The starting design was a 63-residue minibinder that laid its first and third helices against a helix of its target, an Fe-S hydro-lyase tartrate dehydratase beta-type catalytic domain-containing protein from Lentisphaerota. All structures and binding outcomes here were computed, and none was measured.

Target sequence: MGLKDVNKLRSGDTVLLSGIIYTGRDALHKFLFEAKASARLPVDLKGSVVYHCGPIVVKEGDGWRVAAAGPTTSYRTSPYISDIVRRYGVKAFIGKGGLSAEASESLSKYGAVYLSAAGGCAQVLAESIVKVLDVYYYKEFGPPEAVWKLEVKDFPLLVTIDTHGKDMHREVSSLSASKVAKAIKSRE

Starting binder: MLSEEKMEIIKEAMRPHLEIFAGGDQELFEKFEELLYERRDMSSEELLEFVKDFFENPEDYLQ

This is the structural model for those sequences.
């Protein structure tokens, strides 16, 4: 795994991730959240990296190729994050747009980070995916919602929520909100 | 009525929030520009309500 000790990461750090990641979107998060105890999965999510992404994957020979793998907006997964990180021990989420305040705070509580992927770089991100190792729930969730097990090399990411309570998304938003309100209320 | 100068100040103040939400994509910011221009005749109170909604519910403005 490429992220051995997420407690050493700080908001603002750039990383090149190498190792195994799993894709997961709305279907996976809802499935894990609605499971009463722990879901019986064909894969152990403890210490895993979950990428909010519905990749475009095409069959190539007797394997698969990722044609596009840009991030989806993470914010809508926020209602599930606290329970998922607590119950399953996911240590990193990759996506864009960050999480709600409650979800973000749960990351520091349970020792997980949020890593931002650039939304406009879907082909560059796909080039960092060197192998499709497996797929789970392909039939049950459909291909974009399926859990794709991917090997990545030098996958470019920015730490934007660390384990120490720092959330870059909320800091930027707080500053912007103050400036916008001031600008609207300035001279008419 | 918002002057062109005031609209630019508002847009630039909003830009960091929209860009970090959109992961660097300009789609949400461009939508904000369009909607702000359409609302340039609104009162300050009405503009604050619009911006608050855009700020709190940015996903409602994405396709």
């Amino acid at each position: 795994m490429g992220l051995k000790d997420v407690n050493k990461l700080r908001s603002g750090d750039t990383v090149l991730l190498s190792g195994i990641i799993y894709t997961g979107r709305d279907a996976l998060h809802k499935f894990l959240f609605e499971a009463k105890a722990s879901a019986r999965l064909p894969v152990d999510l403890k210490g895993s990296v979950v990428y909010h992404c519905g990749p475009i994957v095409v069959k190539e020979g007797d394997g698969w190729r990722v044609a596009a793998a840009g991030p989806t907006t993470s914010y809508r997964t926020s209602p599930y994050i606290s329970d998922i990180v607590r119950r399953y021990g996911v240590k990193a989420f990759i996506g864009k747009g960050g999480l709600s305040a409650e979800a973000s705070e749960s990351l520091s509580k349970y020792g997980a980070v949020y890593l931002s992927a650039a939304g406009g770089c879907a082909q560059v991100l796909a080039e960092s995916i060197v192998k499709v190792l497996d797929v789970y729930y392909y039939k049950e969730f459909g291909p974009p919602e399926a859990v794709w097990k991917l090997e990545v090399k030098d996958f470019p990411l920015l730490v934007t929520i660390d384990t120490h309570g720092k959330d870059m998304h909320r800091e930027v938003s707080s500053l912007s909100a103050s400036k916008v309100a001031k600008a609207i209320k300035s001279r008419e | 009525m918002l002057s062109e100068e005031k609209m630019e100040i508002i847009k630039e103040a909003m830009r960091p929030h929209l860009e970090i939400f959109a992961g660097g994509d300009q789609e949400l910011f461009e939508k904000f520009e369009e909607l702000l221009y359409e609302r340039r005749d609104m009162s300050s109170e009405e503009l604050l309500e619009f911006v608050k909604d855009f700020f709190e519910n940015p996903e409602d403005y994405l396709q």

The binder's first helix ran along target residues M168 to I184, with K6 reaching the end of that stretch. Its third helix added L47, L48, V51 and F55, mostly against small or nonpolar side chains. Binder residues F21, G23 and D25 met a separate patch around the target's K96, G97 and G119. Each round made one swap in the current lead, the best design up to that point.

The first round tried F55E, replacing a ring that rested on the target's S173, S176 and A177. What F55E did, basically, was reduce predicted binding. The glutamate only grazed those residues, and binder H17 lost contacts with both serines. A charged group was probably a poor substitute for a nonpolar cover over this patch.

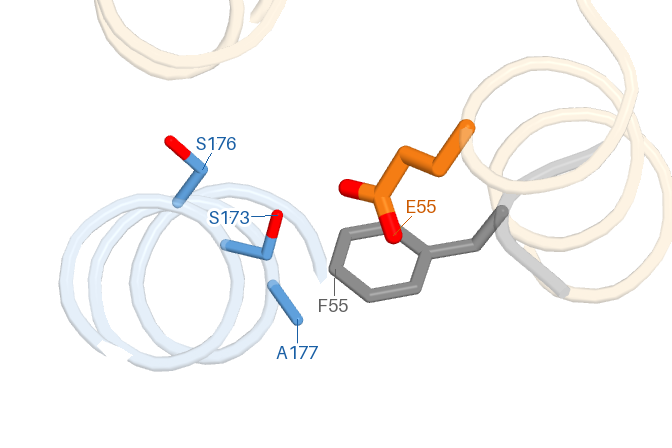
F55E beside target S173, S176 and A177, with the old side chain in gray, the new one in orange and target residues in blue. Each close-up shows one of several predicted models, with close polar atoms joined by dashes; only those that persist from model to model count as bonds in the text.

Next came E5F, at a first-helix glutamate with no steady target contact. For the E5F variant, the interface was predicted to bind far worse. The binder had no reliable placement. The contacts offered no explanation, though an exposed charge can help a helix without touching its partner.

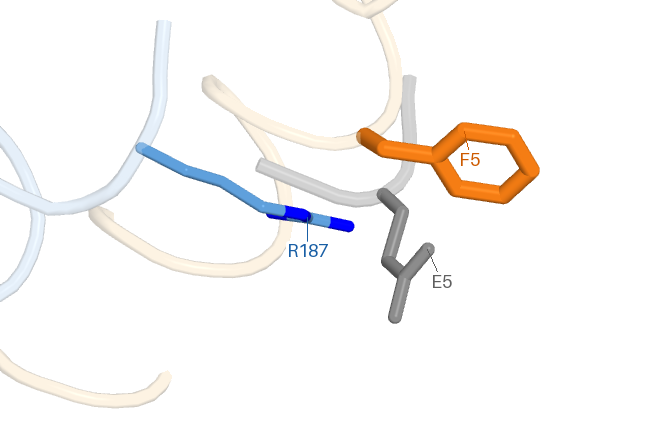
E5F near target R187, with the variant laid onto the earlier design's pose.

A13L enlarged an alanine that sat against the target's K179 and V180 and hydrogen-bonded to S176 through its backbone. With A13L, the binder was expected to bind much less avidly. No convincing pose emerged, suggesting that the helices approached too closely here to admit a leucine.

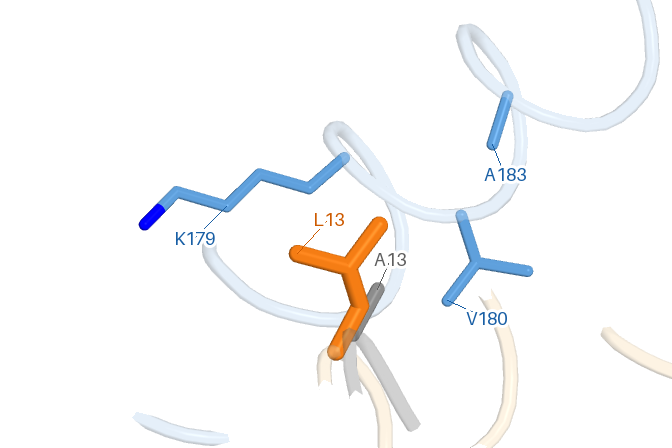
A13L with target K179, V180 and A183.

D25Y changed a loop aspartate that formed a salt bridge with target K96, touched G119 and hydrogen-bonded to the backbone of G120. In the D25Y variant, the modelled interaction was weakened. Tyrosine merely brushed G97, and binder F21 and G23 lost their backbone hydrogen bonds to the target. The carboxylate had probably helped hold this loop in place.

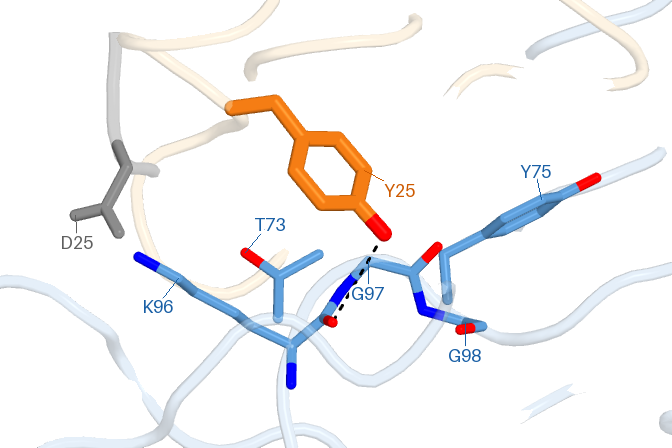
D25Y with target T73, Y75, K96, G97 and G98, the old binder laid onto the new pose.

E59D shortened a fourth-helix glutamate that only skimmed target Y75. For this binder, E59D was roughly binding-neutral in the prediction. Aspartate made similarly faint contact with T73 and R76. The swap kept the charge at a peripheral position, so little was likely at stake.

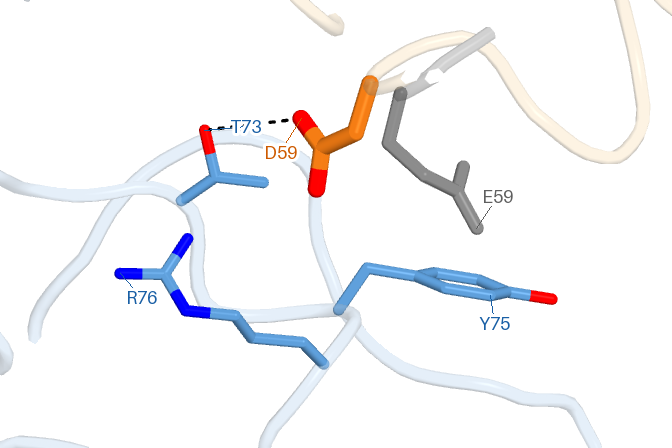
E59D near target T73, Y75 and R76.

The following round tested A22Y, at a loop alanine in marginal contact with target K96. What A22Y did was sharply reduce predicted binding. Tyrosine found no steady partner, while binder F21 picked up contacts with H169 and S173, and binder A13 and M14 came off V180. The bulky ring may have disturbed the loop and shifted the adjoining helix.

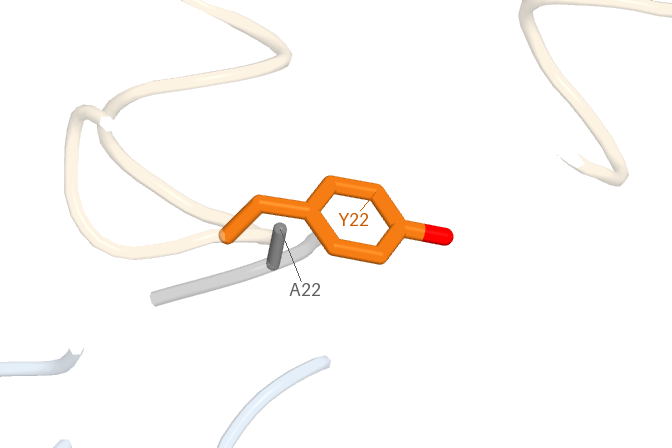
A22Y, with no target residue close enough to be drawn.

F55W put a larger ring in place of the phenylalanine covering target S173, S176 and A177. For the F55W variant, the computed interface bound far worse. The binder no longer settled into a dependable pose. Tryptophan may have been too bulky for the space between the helices.

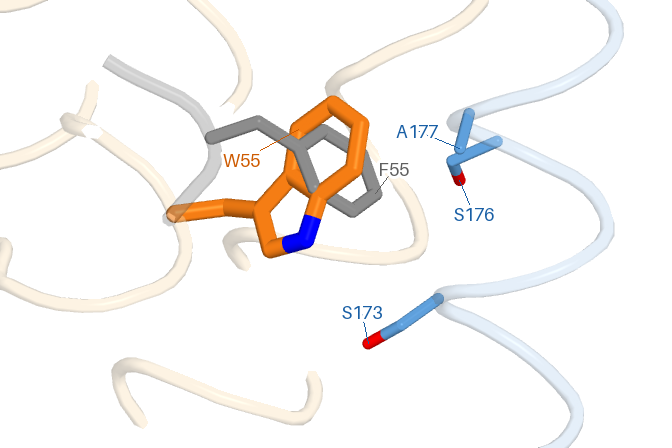
F55W with target S173, S176 and A177.

K6D reversed the charge of a lysine that lay against target I184, hydrogen-bonded to the backbones of I184 and S186, and formed a salt bridge with E188. With K6D, the binder was predicted to bind less avidly. Aspartate kept only a glancing contact with R187, and the distant F21 and G23 of the binder each lost a contact. A short acid cannot donate hydrogen bonds to backbone carbonyls as lysine does, and it may also have been repelled by E188.

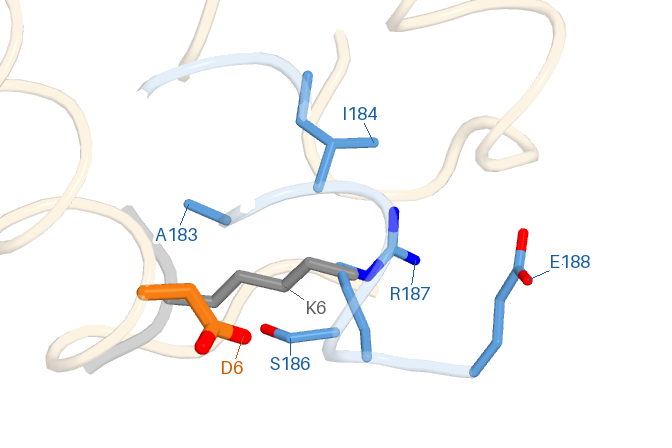
K6D with target A183, I184, S186, R187 and E188.

F21N replaced a first-helix phenylalanine that lay on target T73, Y75 and G97 and shared a backbone hydrogen bond with G97. In the F21N variant, the predicted interaction was strengthened, and this design became the current lead. Asparagine turned to target H169, resting against it and hydrogen-bonding to both its side chain and its backbone. Binder I10 gained contact with V180, although H17 lost its hydrogen bond to S173. An amide can both donate and accept hydrogen bonds, which probably anchored this end of the helix better than the ring had.

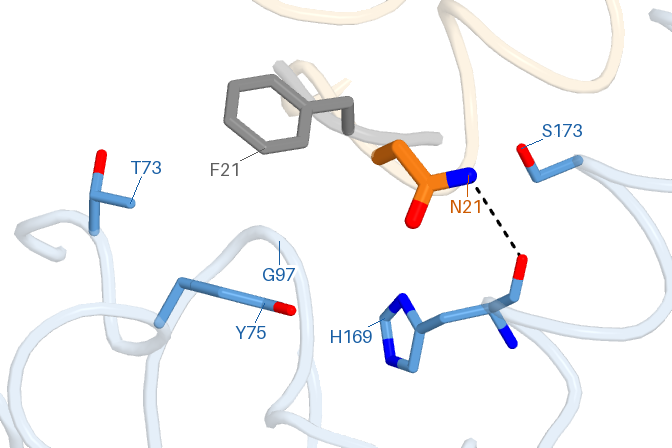
F21N with target T73, Y75, G97, H169 and S173.

On the F21N background, H17F changed a histidine that now only brushed target V172, S173 and S176. For this binder, H17F hindered predicted binding. The new ring rested on S173, but binder I10 lost contact with I184. Phenylalanine has no hydrogen-bonding group on its side chain and probably suited the serines less well.

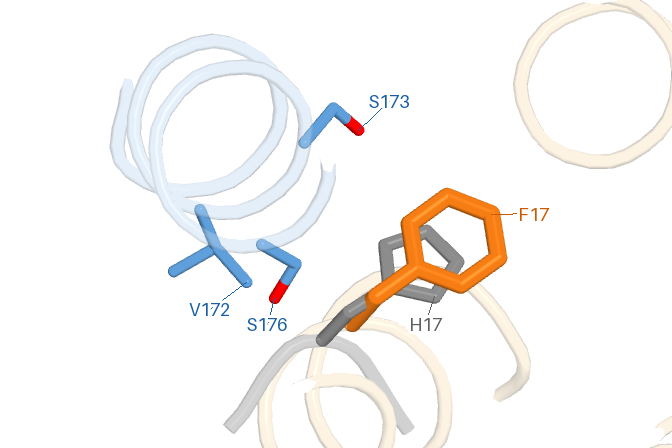
H17F with target V172, S173 and S176.

M14F exchanged a methionine that leaned on target V180. What M14F did, basically, was leave predicted binding about where it was. Phenylalanine made only light contact with S176 and V180, while binder H17 regained its hydrogen bond to S173. These small changes may have offset each other, and the current lead kept M14.

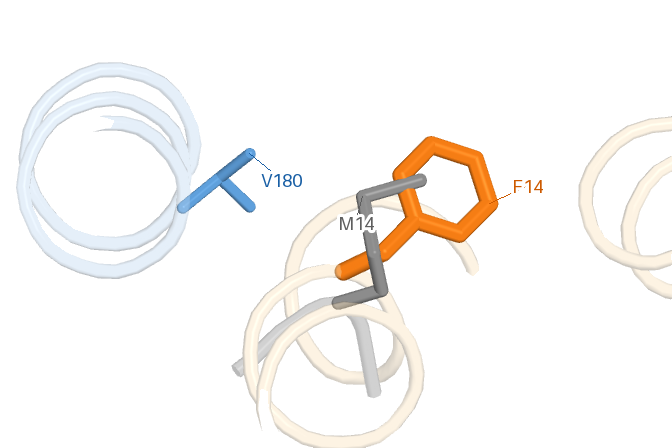
M14F beside target V180.

L48Y altered a third-helix leucine lying across target A181, I184 and K185. For the L48Y variant, the modelled interface bound much as before. Tyrosine kept A181 and I184. Elsewhere, binder E59 gained a salt bridge with K96, while I10 and M14 lost contact with V180. The position seemed to have room for a ring without rewarding it.

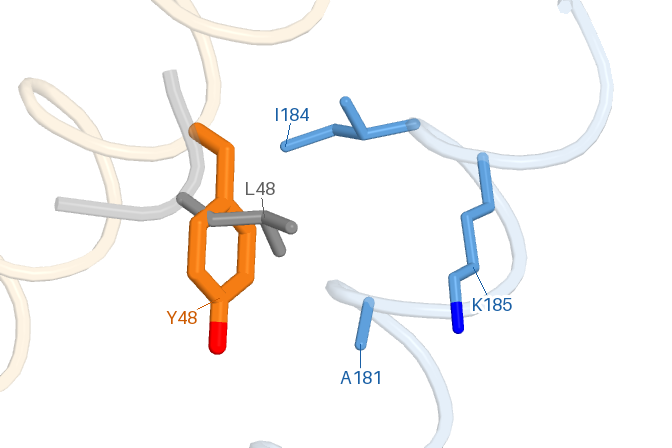
L48Y with target A181, I184 and K185.

I10V trimmed one carbon from an isoleucine nestled among target V180, A183 and I184. With I10V, the binder was expected to bind less avidly. Valine reached only V180. Binder I9 picked up A183, but F55 lost S176. The longer side chain was probably needed to span this nonpolar patch.

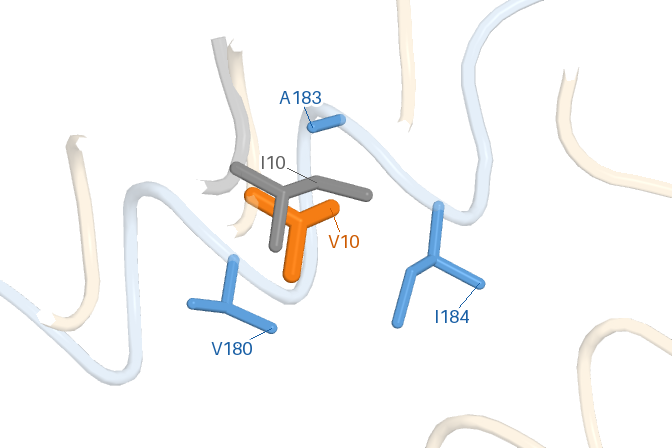
I10V with target V180, A183 and I184.

E5L returned to the binder glutamate that had no consistent contact with the target. In the E5L variant, the computed interaction was greatly weakened. The binder adopted a different pose, with the leucine against target P156 and L157. Together with E5F, this suggested that an exposed hydrophobic group here can make the original placement less clearly preferred.

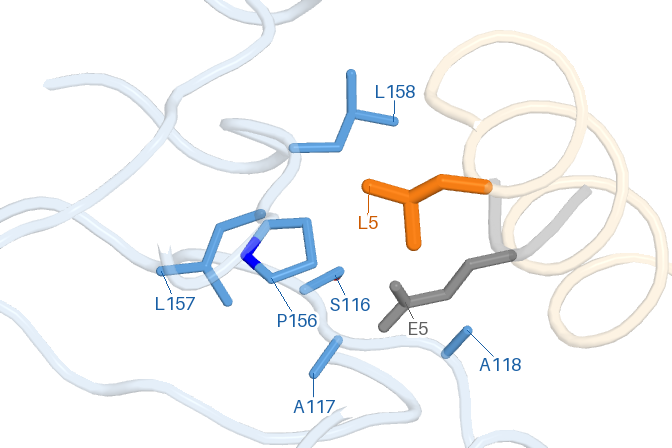
E5L with target S116, A117, A118, P156, L157 and L158, the old binder laid onto the new pose.

F55W was then tried on the F21N background, where the phenylalanine touched target S176 and A177. For this binder, F55W hindered predicted binding. This time a pose held, with tryptophan on S173, S176 and A177 and binder I9 on A183. The added contacts did not explain the decline, but a large, rigid ring may again have fitted awkwardly.

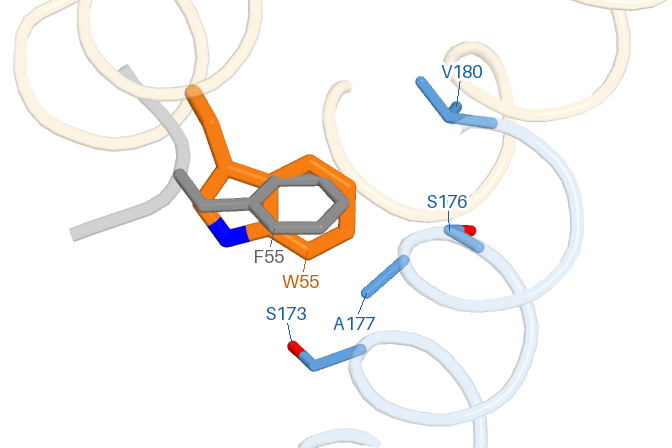
F55W with target S173, S176, A177 and V180.

F55M put an unbranched side chain in place of the same phenylalanine over target S176 and A177. What F55M did was boost predicted binding, and F21N/F55M became the current lead. Methionine settled on S173 and A177, and binder H17 recovered its hydrogen bond to S173, though M14 lost V180. Being nonpolar, slim and flexible, methionine could probably cover the patch without glutamate's charge or the bulk of a ring.

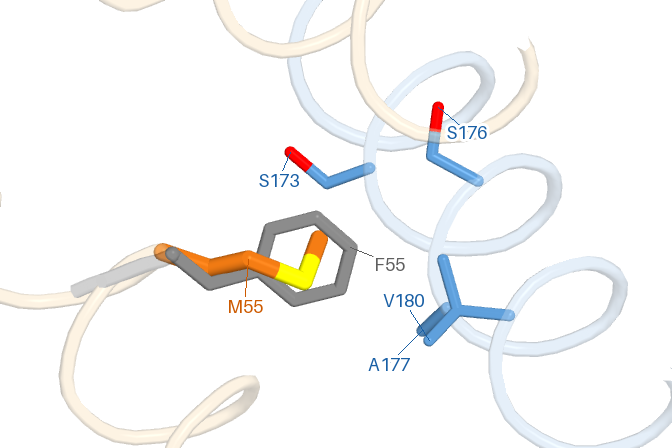
F55M with target S173, S176, A177 and V180.

P16D, made in F21N/F55M, replaced a first-helix proline that grazed target V172 and S176. For the P16D variant, the interface was predicted to bind about the same, so the swap was not kept. Aspartate stayed in faint contact with both and approached K179 without forming a salt bridge. Binder L2 gained contact with I184 and A13 with S176, while K6 lost its hydrogen bond to S186, perhaps an even trade.

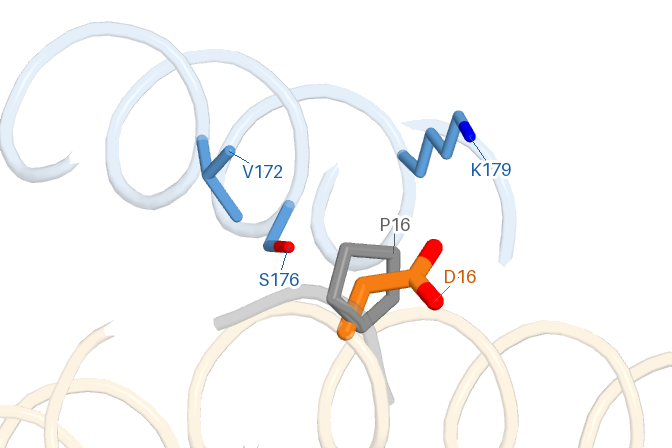
P16D near target V172, S176 and K179.

L48M changed the leucine that now rested on target A181 and I184. With L48M, the binder was expected to bind about as avidly as before, and the current lead stood. Methionine kept both contacts and also reached K185. As with tyrosine, covering A181 and I184 seemed to be enough.

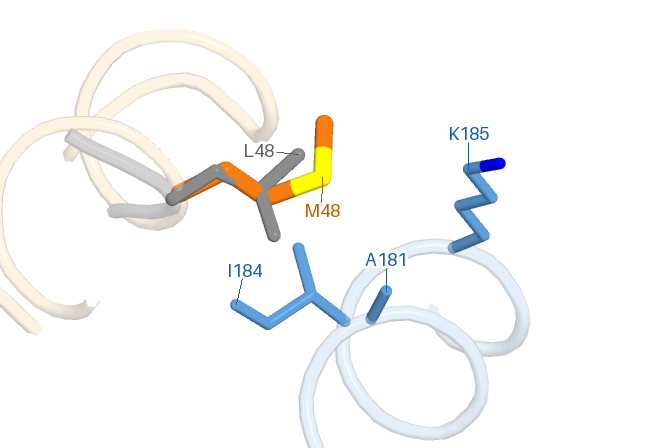
L48M with target A181, I184 and K185.

The best design overall was F21N/F55M, which had a confidently modelled interface and was predicted to bind far better than the start.

Final binder: MLSEEKMEIIKEAMRPHLEINAGGDQELFEKFEELLYERRDMSSEELLEFVKDFMENPEDYLQ

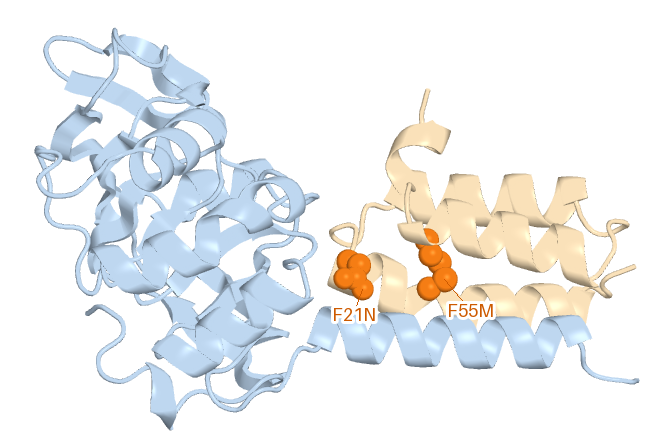
The whole final complex, with the target in pale blue, the binder in pale orange and the changed side chains, N21 and M55, as orange spheres.

The predictions favored a binder that followed the target helix from M168 to I184 and matched its changing chemistry. At the polar end, they favored hydrogen-bonding side chains: binder N21 for target H169 and S173, and binder H17 for S173, with I20 alongside covering M168, H169 and V172. In the middle, they favored a small residue at binder position 13 and a flexible, nonpolar methionine at 55. At the nonpolar end, binder I10, L47, L48 and V51 covered target V180, A181, A183 and I184, with isoleucine preferred to valine at 10. Just beyond, binder K6 supplied a hydrogen bond to the target backbone at S186. Binder positions 14, 16, 48 and 59 tolerated the swaps tried, without clear gain.

The predictions disfavored added bulk at binder positions 13 and 22, tryptophan or glutamate at 55, an acid at 6 and phenylalanine at 17. Tyrosine at 25 also fared worse in the starting design, although D25 was not among the main contacts of the final one. Finally, they favored keeping glutamate over a hydrophobic residue at binder position 5, even though it had no steady contact with the target.